Mutating a minibinder against the SON protein

The target is the SON protein, or possibly one domain of it: MYAKCREYLIDRLRASGIQMEPITSLKKLQLYRNSHVGAVLFDEETLERDGSRRVFKDTDGNPKTRTCLFKRNVVFDVVIGEFNAEKLDAIYQRFLEILGKGLYINGDFVYVEPSEAEWAEDEDSILAAKIAVKIRVTFSGGVYADTPRQSLKDKELDIDHGQK

The starting design is a 73-residue minibinder: PSVQERLSDALLRALNGGEAAVAEFERAVDASPTDDPSVKNTLRIIFFVAKRKARASPAELERIRAAIRRVSR

Predicted complex (target, then binder):
């Protein structure tokens, strides 16, 4: 989940007008020397015990029971930096337009939700603003156990064999 | 290491808080004059990105911000 969600954001940043490989660590940011920048930085992860079940068919048409062991939320900070507010807003607007509603991971639709945005301005320059936006992006998915043998018929047979 | 790398390393340590680390960053800024505007810009972005999770107190964060402002005077 983590790696695919990070790649999802990297691809959206590039498609929105970021012309460099988006930075994924503060250490790499220390070496970066341009006002034009994109970054995808892991923020936090939360896990919440669940236990809900659903029946679905896999891509081959086989019935399966999916148990959600945990709800998993992964949060990133997405950073866009530019030379001026108009260029920044154009990339940021495009990023929001193409961010989408989520992605499929192992047959589960992981929802993507932007929330807080924080803007930073160049405090020392009236004539040329160096500006950035940081947006908090949450991916909401789960950790699952799939059981292809959990049909009503298979369960009845297990009961008949005396699982007490 | 470059001026940018040294100052960035000191900044990250100062964001973890403590008088010694904050004072070290302030001294490093004052001892490392630079004409390269990208140094100041990079420190600002690191501060902006990292300040929410910083363990430094609000007073320490303000000292750090003021030190960054003094870069490239």
């Amino acid at each position: 989940m983590y790696a695919k969600c990070r790649e999802y954001l990297i691809d959206r940043l590039r498609a929105s007008g970021i012309q460099m490989e988006p930075i994924t660590s503060l250490k790499k940011l220390q070496l970066y020397r341009n006002s034009h920048v994109g970054a995808v930085l892991f923020d936090e992860e939360t896990l919440e015990r669940d236990g809900s079940r659903r029946v679905f068919k896999d891509t081959d048409g086989n019935p399966k029971t999916r148990t959600c062991l945990f709800k998993r939320n992964v949060v990133f900070d997405v950073v866009i930096g530019e030379f001026n507010a108009e260029k920044l807003d154009a990339i940021y607007q495009r990023f929001l337009e193409i961010l989408g509603k989520g992605l499929y991971i192992n047959g589960d639709f992981v929802y993507v939700e932007p929330s807080e945005a924080e803007w930073a301005e160049d405090e020392d320059s009236i004539l040329a603003a160096k500006i950035a936006v940081k947006i908090r992006v949450t991916f909401s998915g789960g950790v699952y156990a799939d059981t292809p043998r959990q049909s009503l018929k298979d369960k009845e047979l297990d009961i008949d064999h005396g699982q007490k | 290491p470059s001026v940018q790398e040294r100052l960035s390393d000191a900044l990250l340590r100062a964001l973890n808080g403590g008088e010694a680390a904050v004072a070290e960053f302030e001294r490093a800024v004052d001892a490392s004059p630079t004409d390269d505007p990208s140094v100041k810009n990079t420190l600002r972005i690191i501060f902006f990105v990292a300040k929410r999770k910083a363990r430094a107190s609000p007073a320490e964060l303000e000292r750090i911000r003021a030190a960054i402002r003094r870069v490239s005077r």

Nothing here is measured in a lab: the structures are computed, and each effect is judged from the predicted interface.

Problem: What does N41Q, in the binder's helix 3, do?

Solution: It is predicted to impair binding severely, so the starting design remains the current lead. N41 hydrogen-bonds to target S35. Glutamine carries the same amide one carbon farther out, but the modelled complex is too uncertain to show why that hurts here.

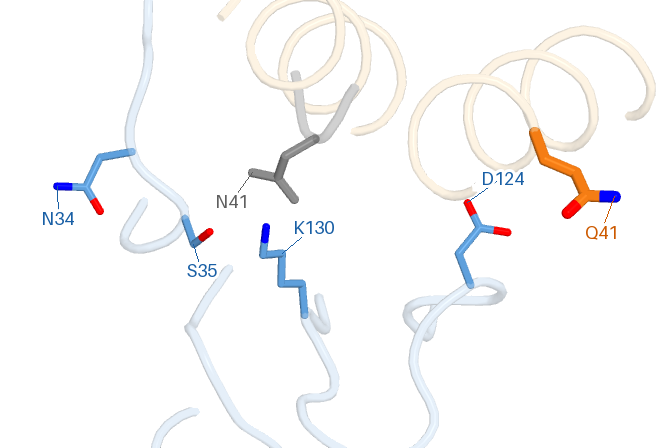
N41Q overlaid on the earlier pose, with the old side chain gray, the new one orange, and target N34, S35, D124 and K130 blue. In every panel, a dashed line is a polar contact in that particular model; the text counts only contacts that most of the models share.

Problem: How about Q4E in helix 1, with R65E and R69N in helix 4?

Solution: This design ranks far worse and is dropped. Q4 hydrogen-bonds to the backbone of target Q30 and Y32, and both arginines form salt bridges with target E123. No reliable pose emerges, though losing positive charge beside an acidic loop may contribute.

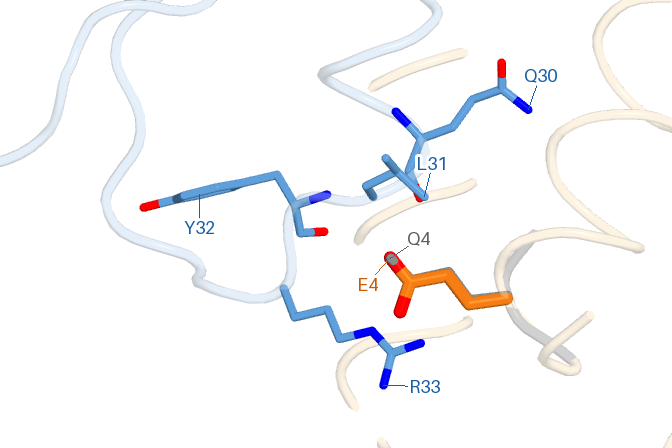
Q4E overlaid on the earlier pose, near target Q30, L31, Y32 and R33.

Problem: What happens with R52Y, in the loop after helix 3?

Solution: Predicted affinity decreases, and R52 stays. Arginine pairs with target D77, despite the positive target K134 and R136 nearby. Tyrosine cannot form that salt bridge, a possible cause, although its own placement is uncertain.

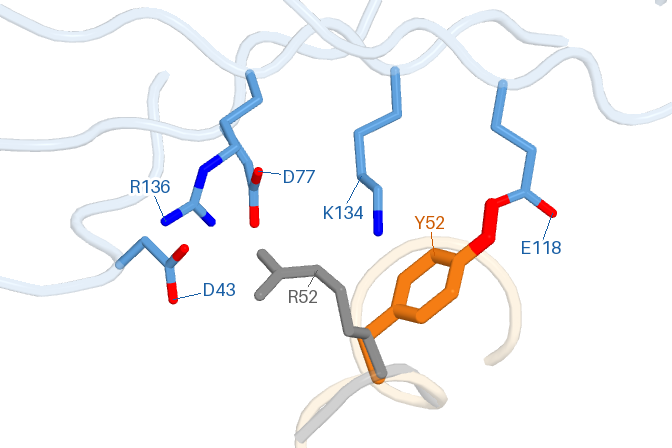
R52Y among target D43, D77, E118, K134 and R136.

Problem: How does F48M, in helix 3, fare?

Solution: It is predicted to bind much more tightly and becomes the current lead. Phenylalanine lies across target strand residues E118 to A120 and A132 to K134. Methionine keeps to target E118, A120 and K134, while binder I45 gains contact with target A132, and binder I46 with target L26. The flexible side chain may let the helix settle better.

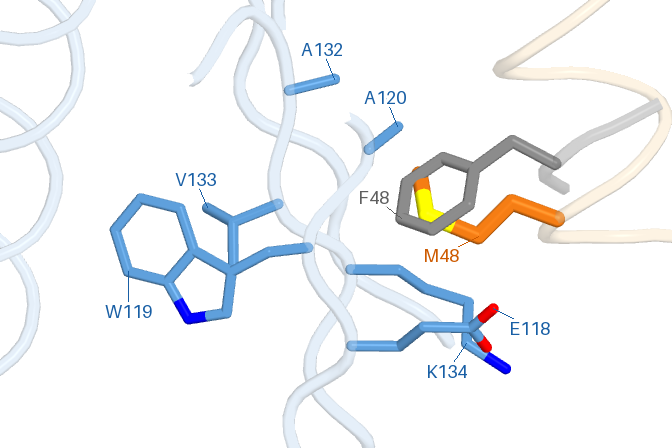
F48M against target E118 to A120 and A132 to K134.

Problem: What about I45F, one helical turn earlier?

Solution: The mutation is computed to be unfavorable and is not kept. Isoleucine rests on target L29, V79 and A132. The ring reaches target V37 and G81 but gives up V79, and binder S8 loses its hydrogen bond to target Q30. The extra bulk may shift the binder.

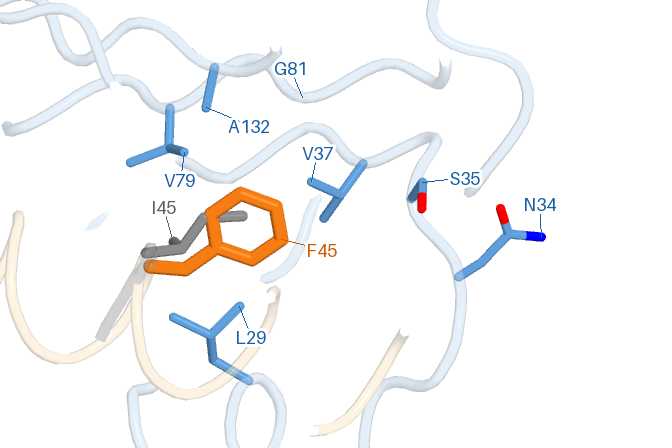
I45F with target L29, V37, V79, G81 and A132.

Problem: What is the effect of E5V, in helix 1?

Solution: Predicted binding is about the same, so E5 stays. Glutamate leans on target L31, whereas valine only grazes target Q30 and L31. This contact seems to matter little.

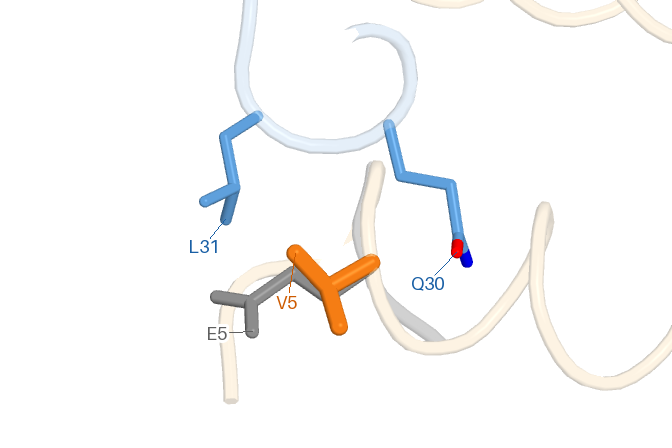
E5V beside target Q30 and L31.

Problem: What if N41S is paired with the reversion M48F?

Solution: Predicted affinity falls sharply, and the current lead stands. There, N41 only brushes target S35 and I131, while M48 sits on the target's strands. The variant cannot be placed reliably. Restoring phenylalanine probably contributes, but serine's share is unknown.

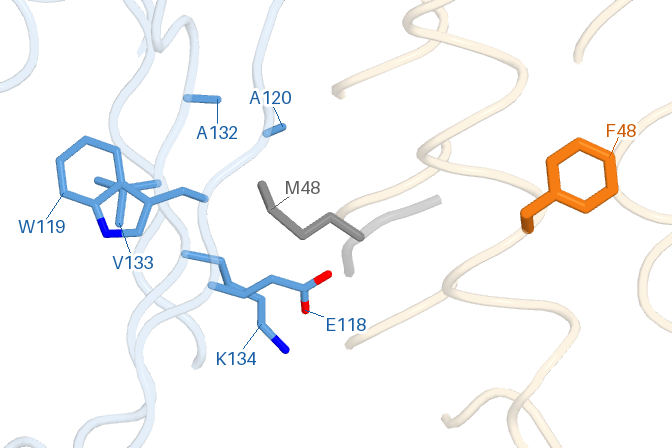
M48F overlaid on the earlier pose, with target E118, A120, A132 and K134.

Problem: How do S38T and N41Q work together in helix 3?

Solution: The pair is predicted to improve binding and joins the current lead. Position 38 moves its contact from target R33 to N34, and Q41 lies against target S35, hydrogen-bonding to both its side chain and backbone. N41Q ranks far worse in the starting design, so its value apparently depends on T38, M48 or both.

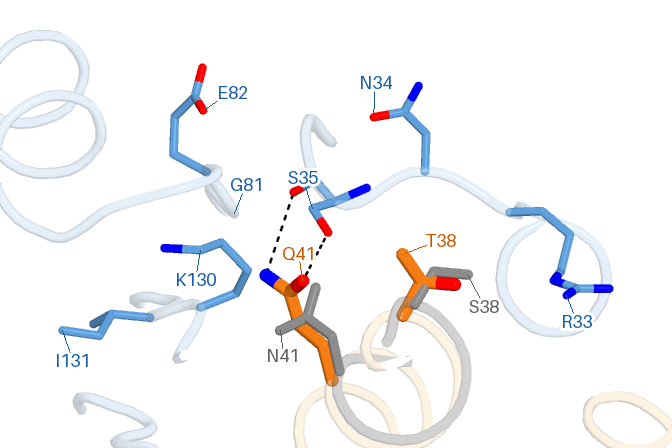
S38T and N41Q near target R33, N34, S35 and I131.

Problem: What does V39D, also in helix 3, change?

Solution: It is computed to be strongly unfavorable and is discarded. V39 has no consistent target contact and the variant has no dependable pose, so contacts offer no explanation. Aspartate, a poor helix former, may disturb the binder's own fold.

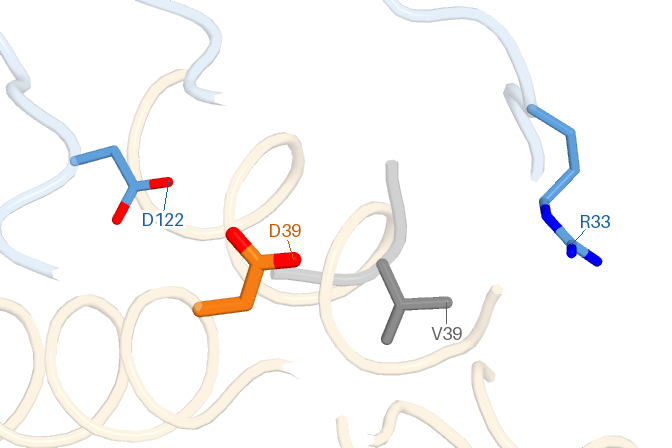
V39D overlaid on the earlier pose, with target R33 and D122.

Problem: And I46T, farther along that helix?

Solution: The design is predicted to bind much more weakly, so I46 stays. Isoleucine nestles against target L29 and Q30. Smaller, polar threonine probably covers that surface poorly, though its contacts cannot be modelled with confidence.

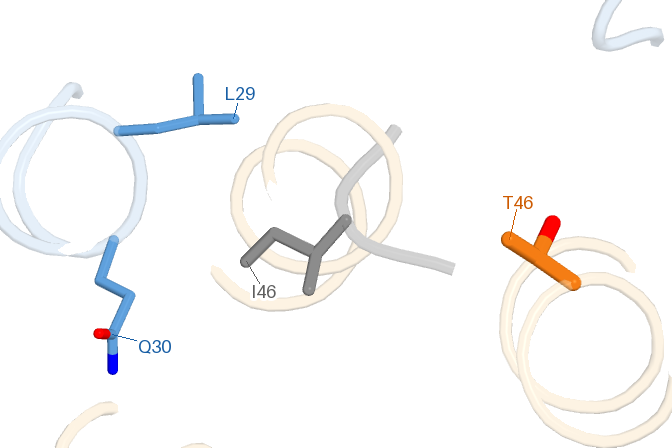
I46T overlaid on the earlier pose, beside target L29 and Q30.

Problem: How does M48L compare with the current lead?

Solution: It ranks about level, and M48 is retained. Leucine keeps target E118 and K134, trading target A120 for A132 and V133. Either nonaromatic hydrophobic side chain seems to suit this surface.

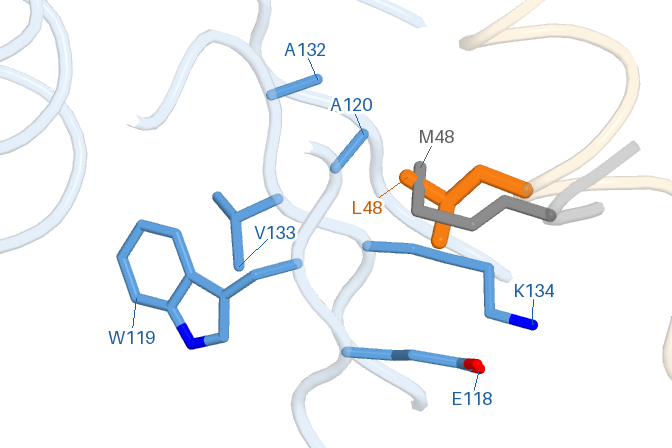
M48L against target E118, A120, A132, V133 and K134.

Problem: What comes of S2A, near the N terminus, plus V49I in helix 3?

Solution: Together they are predicted to impair binding greatly, and neither is kept. S2 only skims target R33, while V49 contacts target L41. Crowding at position 49 is plausible, but the pose is uncertain and the mutations are not tested separately.

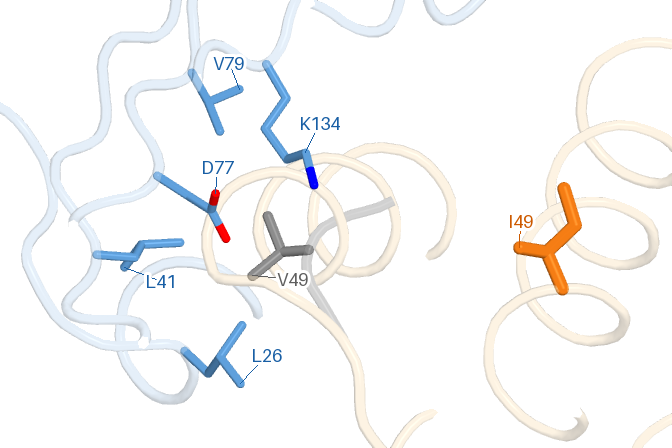
V49I overlaid on the earlier pose, near target L26, L41 and V79.

Problem: What about D36P in the loop before helix 3, with Q41R and T42I inside it?

Solution: Predicted affinity hardly moves, leaving the current lead in place. Proline loses the salt bridge to target R33, and R41 hydrogen-bonds to the backbone of target E82 and F83 instead of S35. I42 makes fuller contact with target L29 and Y32. Gains and losses may cancel.

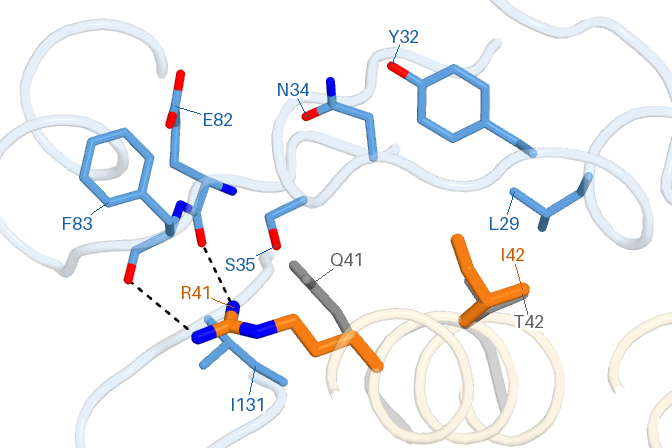
Q41R and T42I with target L29, Y32, S35, E82 and F83.

Problem: How does A31E in helix 2 fare alongside K40L and R44L in helix 3?

Solution: This design ranks better and becomes the current lead. K40 and R44 make only glancing contact with the target, whereas L40 rests on target D122 and L44 on target A120. Position 31 has no lasting contact either way. Leucine packing is a plausible reason, but no single mutation can be credited.

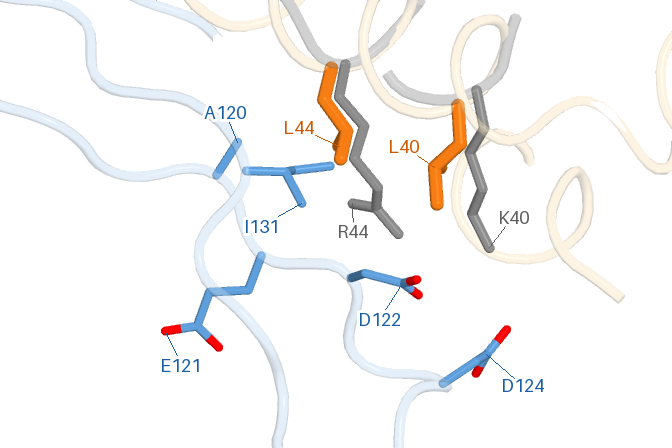
K40L and R44L near target A120, E121, D122 and D124.

Problem: What does L12M do in helix 1?

Solution: It is computed to be roughly neutral and is not adopted. Both side chains just reach target L26 and Q30, which suggests a peripheral position.

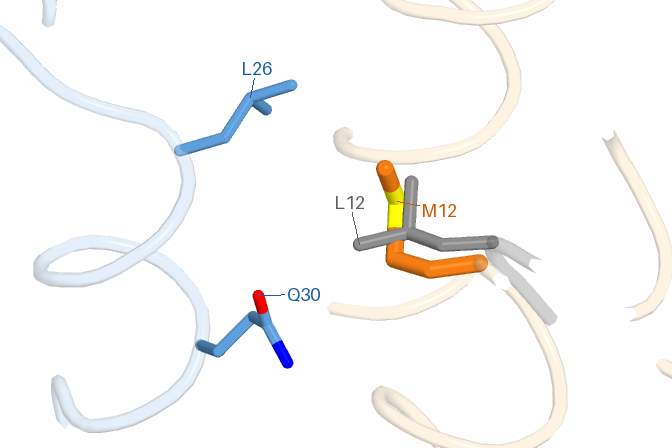
L12M beside target L26 and Q30.

Problem: What follows from the loop mutations R52E and S72T?

Solution: Predicted binding is essentially unchanged, so the current lead stays. R52 now forms salt bridges with target D43 and E44, close to positive R136. E52 pairs instead with target K134 and R136, close to several acidic residues. This mixed patch seems to offer either charge a partner. Position 72 remains in faint contact with target D124.

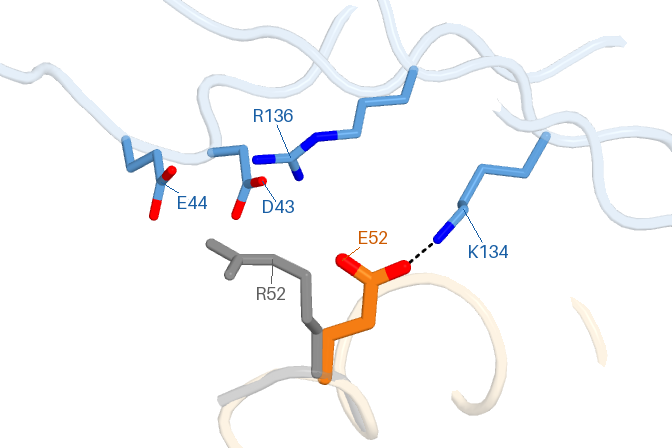
R52E among target D43, E44, K134 and R136.

Problem: How about P37E, at the start of helix 3?

Solution: The design ranks about the same, and P37 remains. Glutamate loses proline's contact with target F83, while binder T38 and Q41 gain hydrogen bonds to target S35 and the E82 backbone, perhaps compensating.

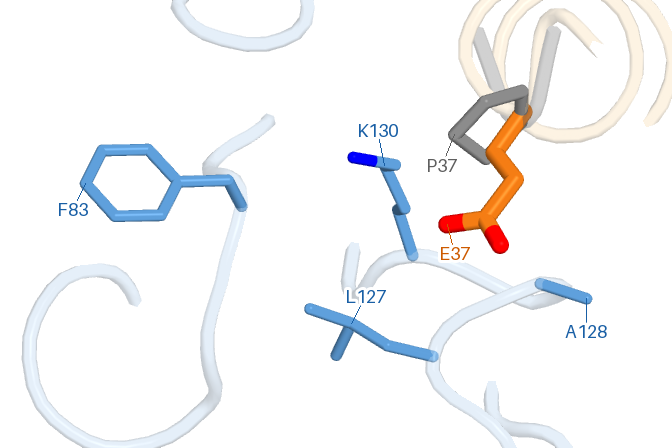
P37E near target F83, L127, A128 and K130.

Problem: What happens with Q41S and I46F in helix 3, plus R69Q in helix 4?

Solution: Predicted affinity decreases steeply, and all three are rejected. Serine loses Q41's hydrogen bonds to the backbone of target S35 and I131. F46 trades target L29 for L26, and Q69 replaces a salt bridge to target E123 with backbone hydrogen bonds. Any of these could contribute.

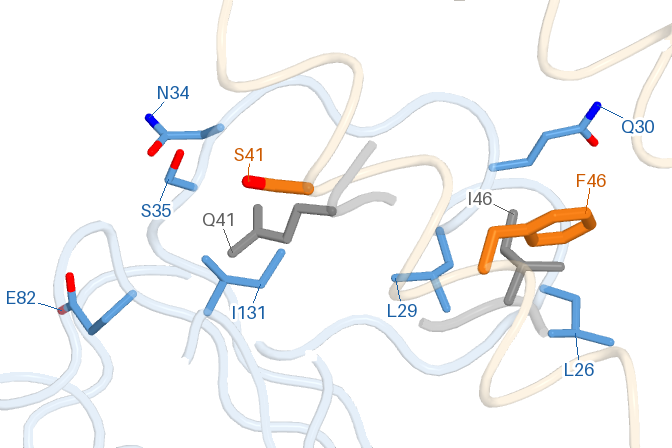
Q41S and I46F with target L26, L29, Q30, S35 and I131.

The best design carries A31E, S38T, K40L, N41Q, R44L and F48M, and is predicted to bind far more tightly than the start: PSVQERLSDALLRALNGGEAAVAEFERAVDESPTDDPTVLQTLLIIFMVAKRKARASPAELERIRAAIRRVSR

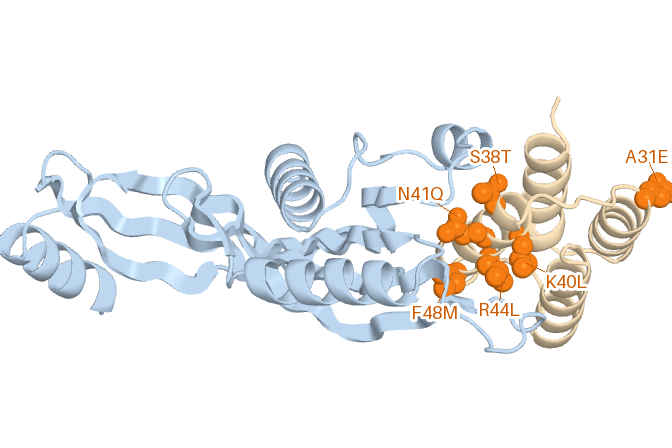
The final complex, with the target pale blue, the binder pale orange and the side chains that differ from the start as orange spheres.

Against this target, the predictions favor an interface carried by a nonaromatic, hydrophobic face of binder helix 3. That means isoleucines at 45 and 46 around target L29, methionine or leucine at 48 across the target's strands, and probably valine at 49 on target L41. Leucines at 40 and 44 are favored as part of a group with E31. Position 41 seems to suit a long polar side chain that reaches the target's backbone, although glutamine is favored only alongside T38 and M48.

Polar contacts surround that face. The best-ranked design keeps binder Q4, S8 and D9 hydrogen-bonded around target Q30, and binder K51, K53 and R69 paired with target E118, D43 and E123, respectively. Position 52 appears to accept either charge.

The predictions disfavor the aromatic residues tried at 45, 48 and 52, threonine at 46 and aspartate at 39. Serine at 41, phenylalanine at 46, isoleucine at 49 and loss of Q4 or the helix 4 arginines also call for caution, though that evidence comes only from combined mutations.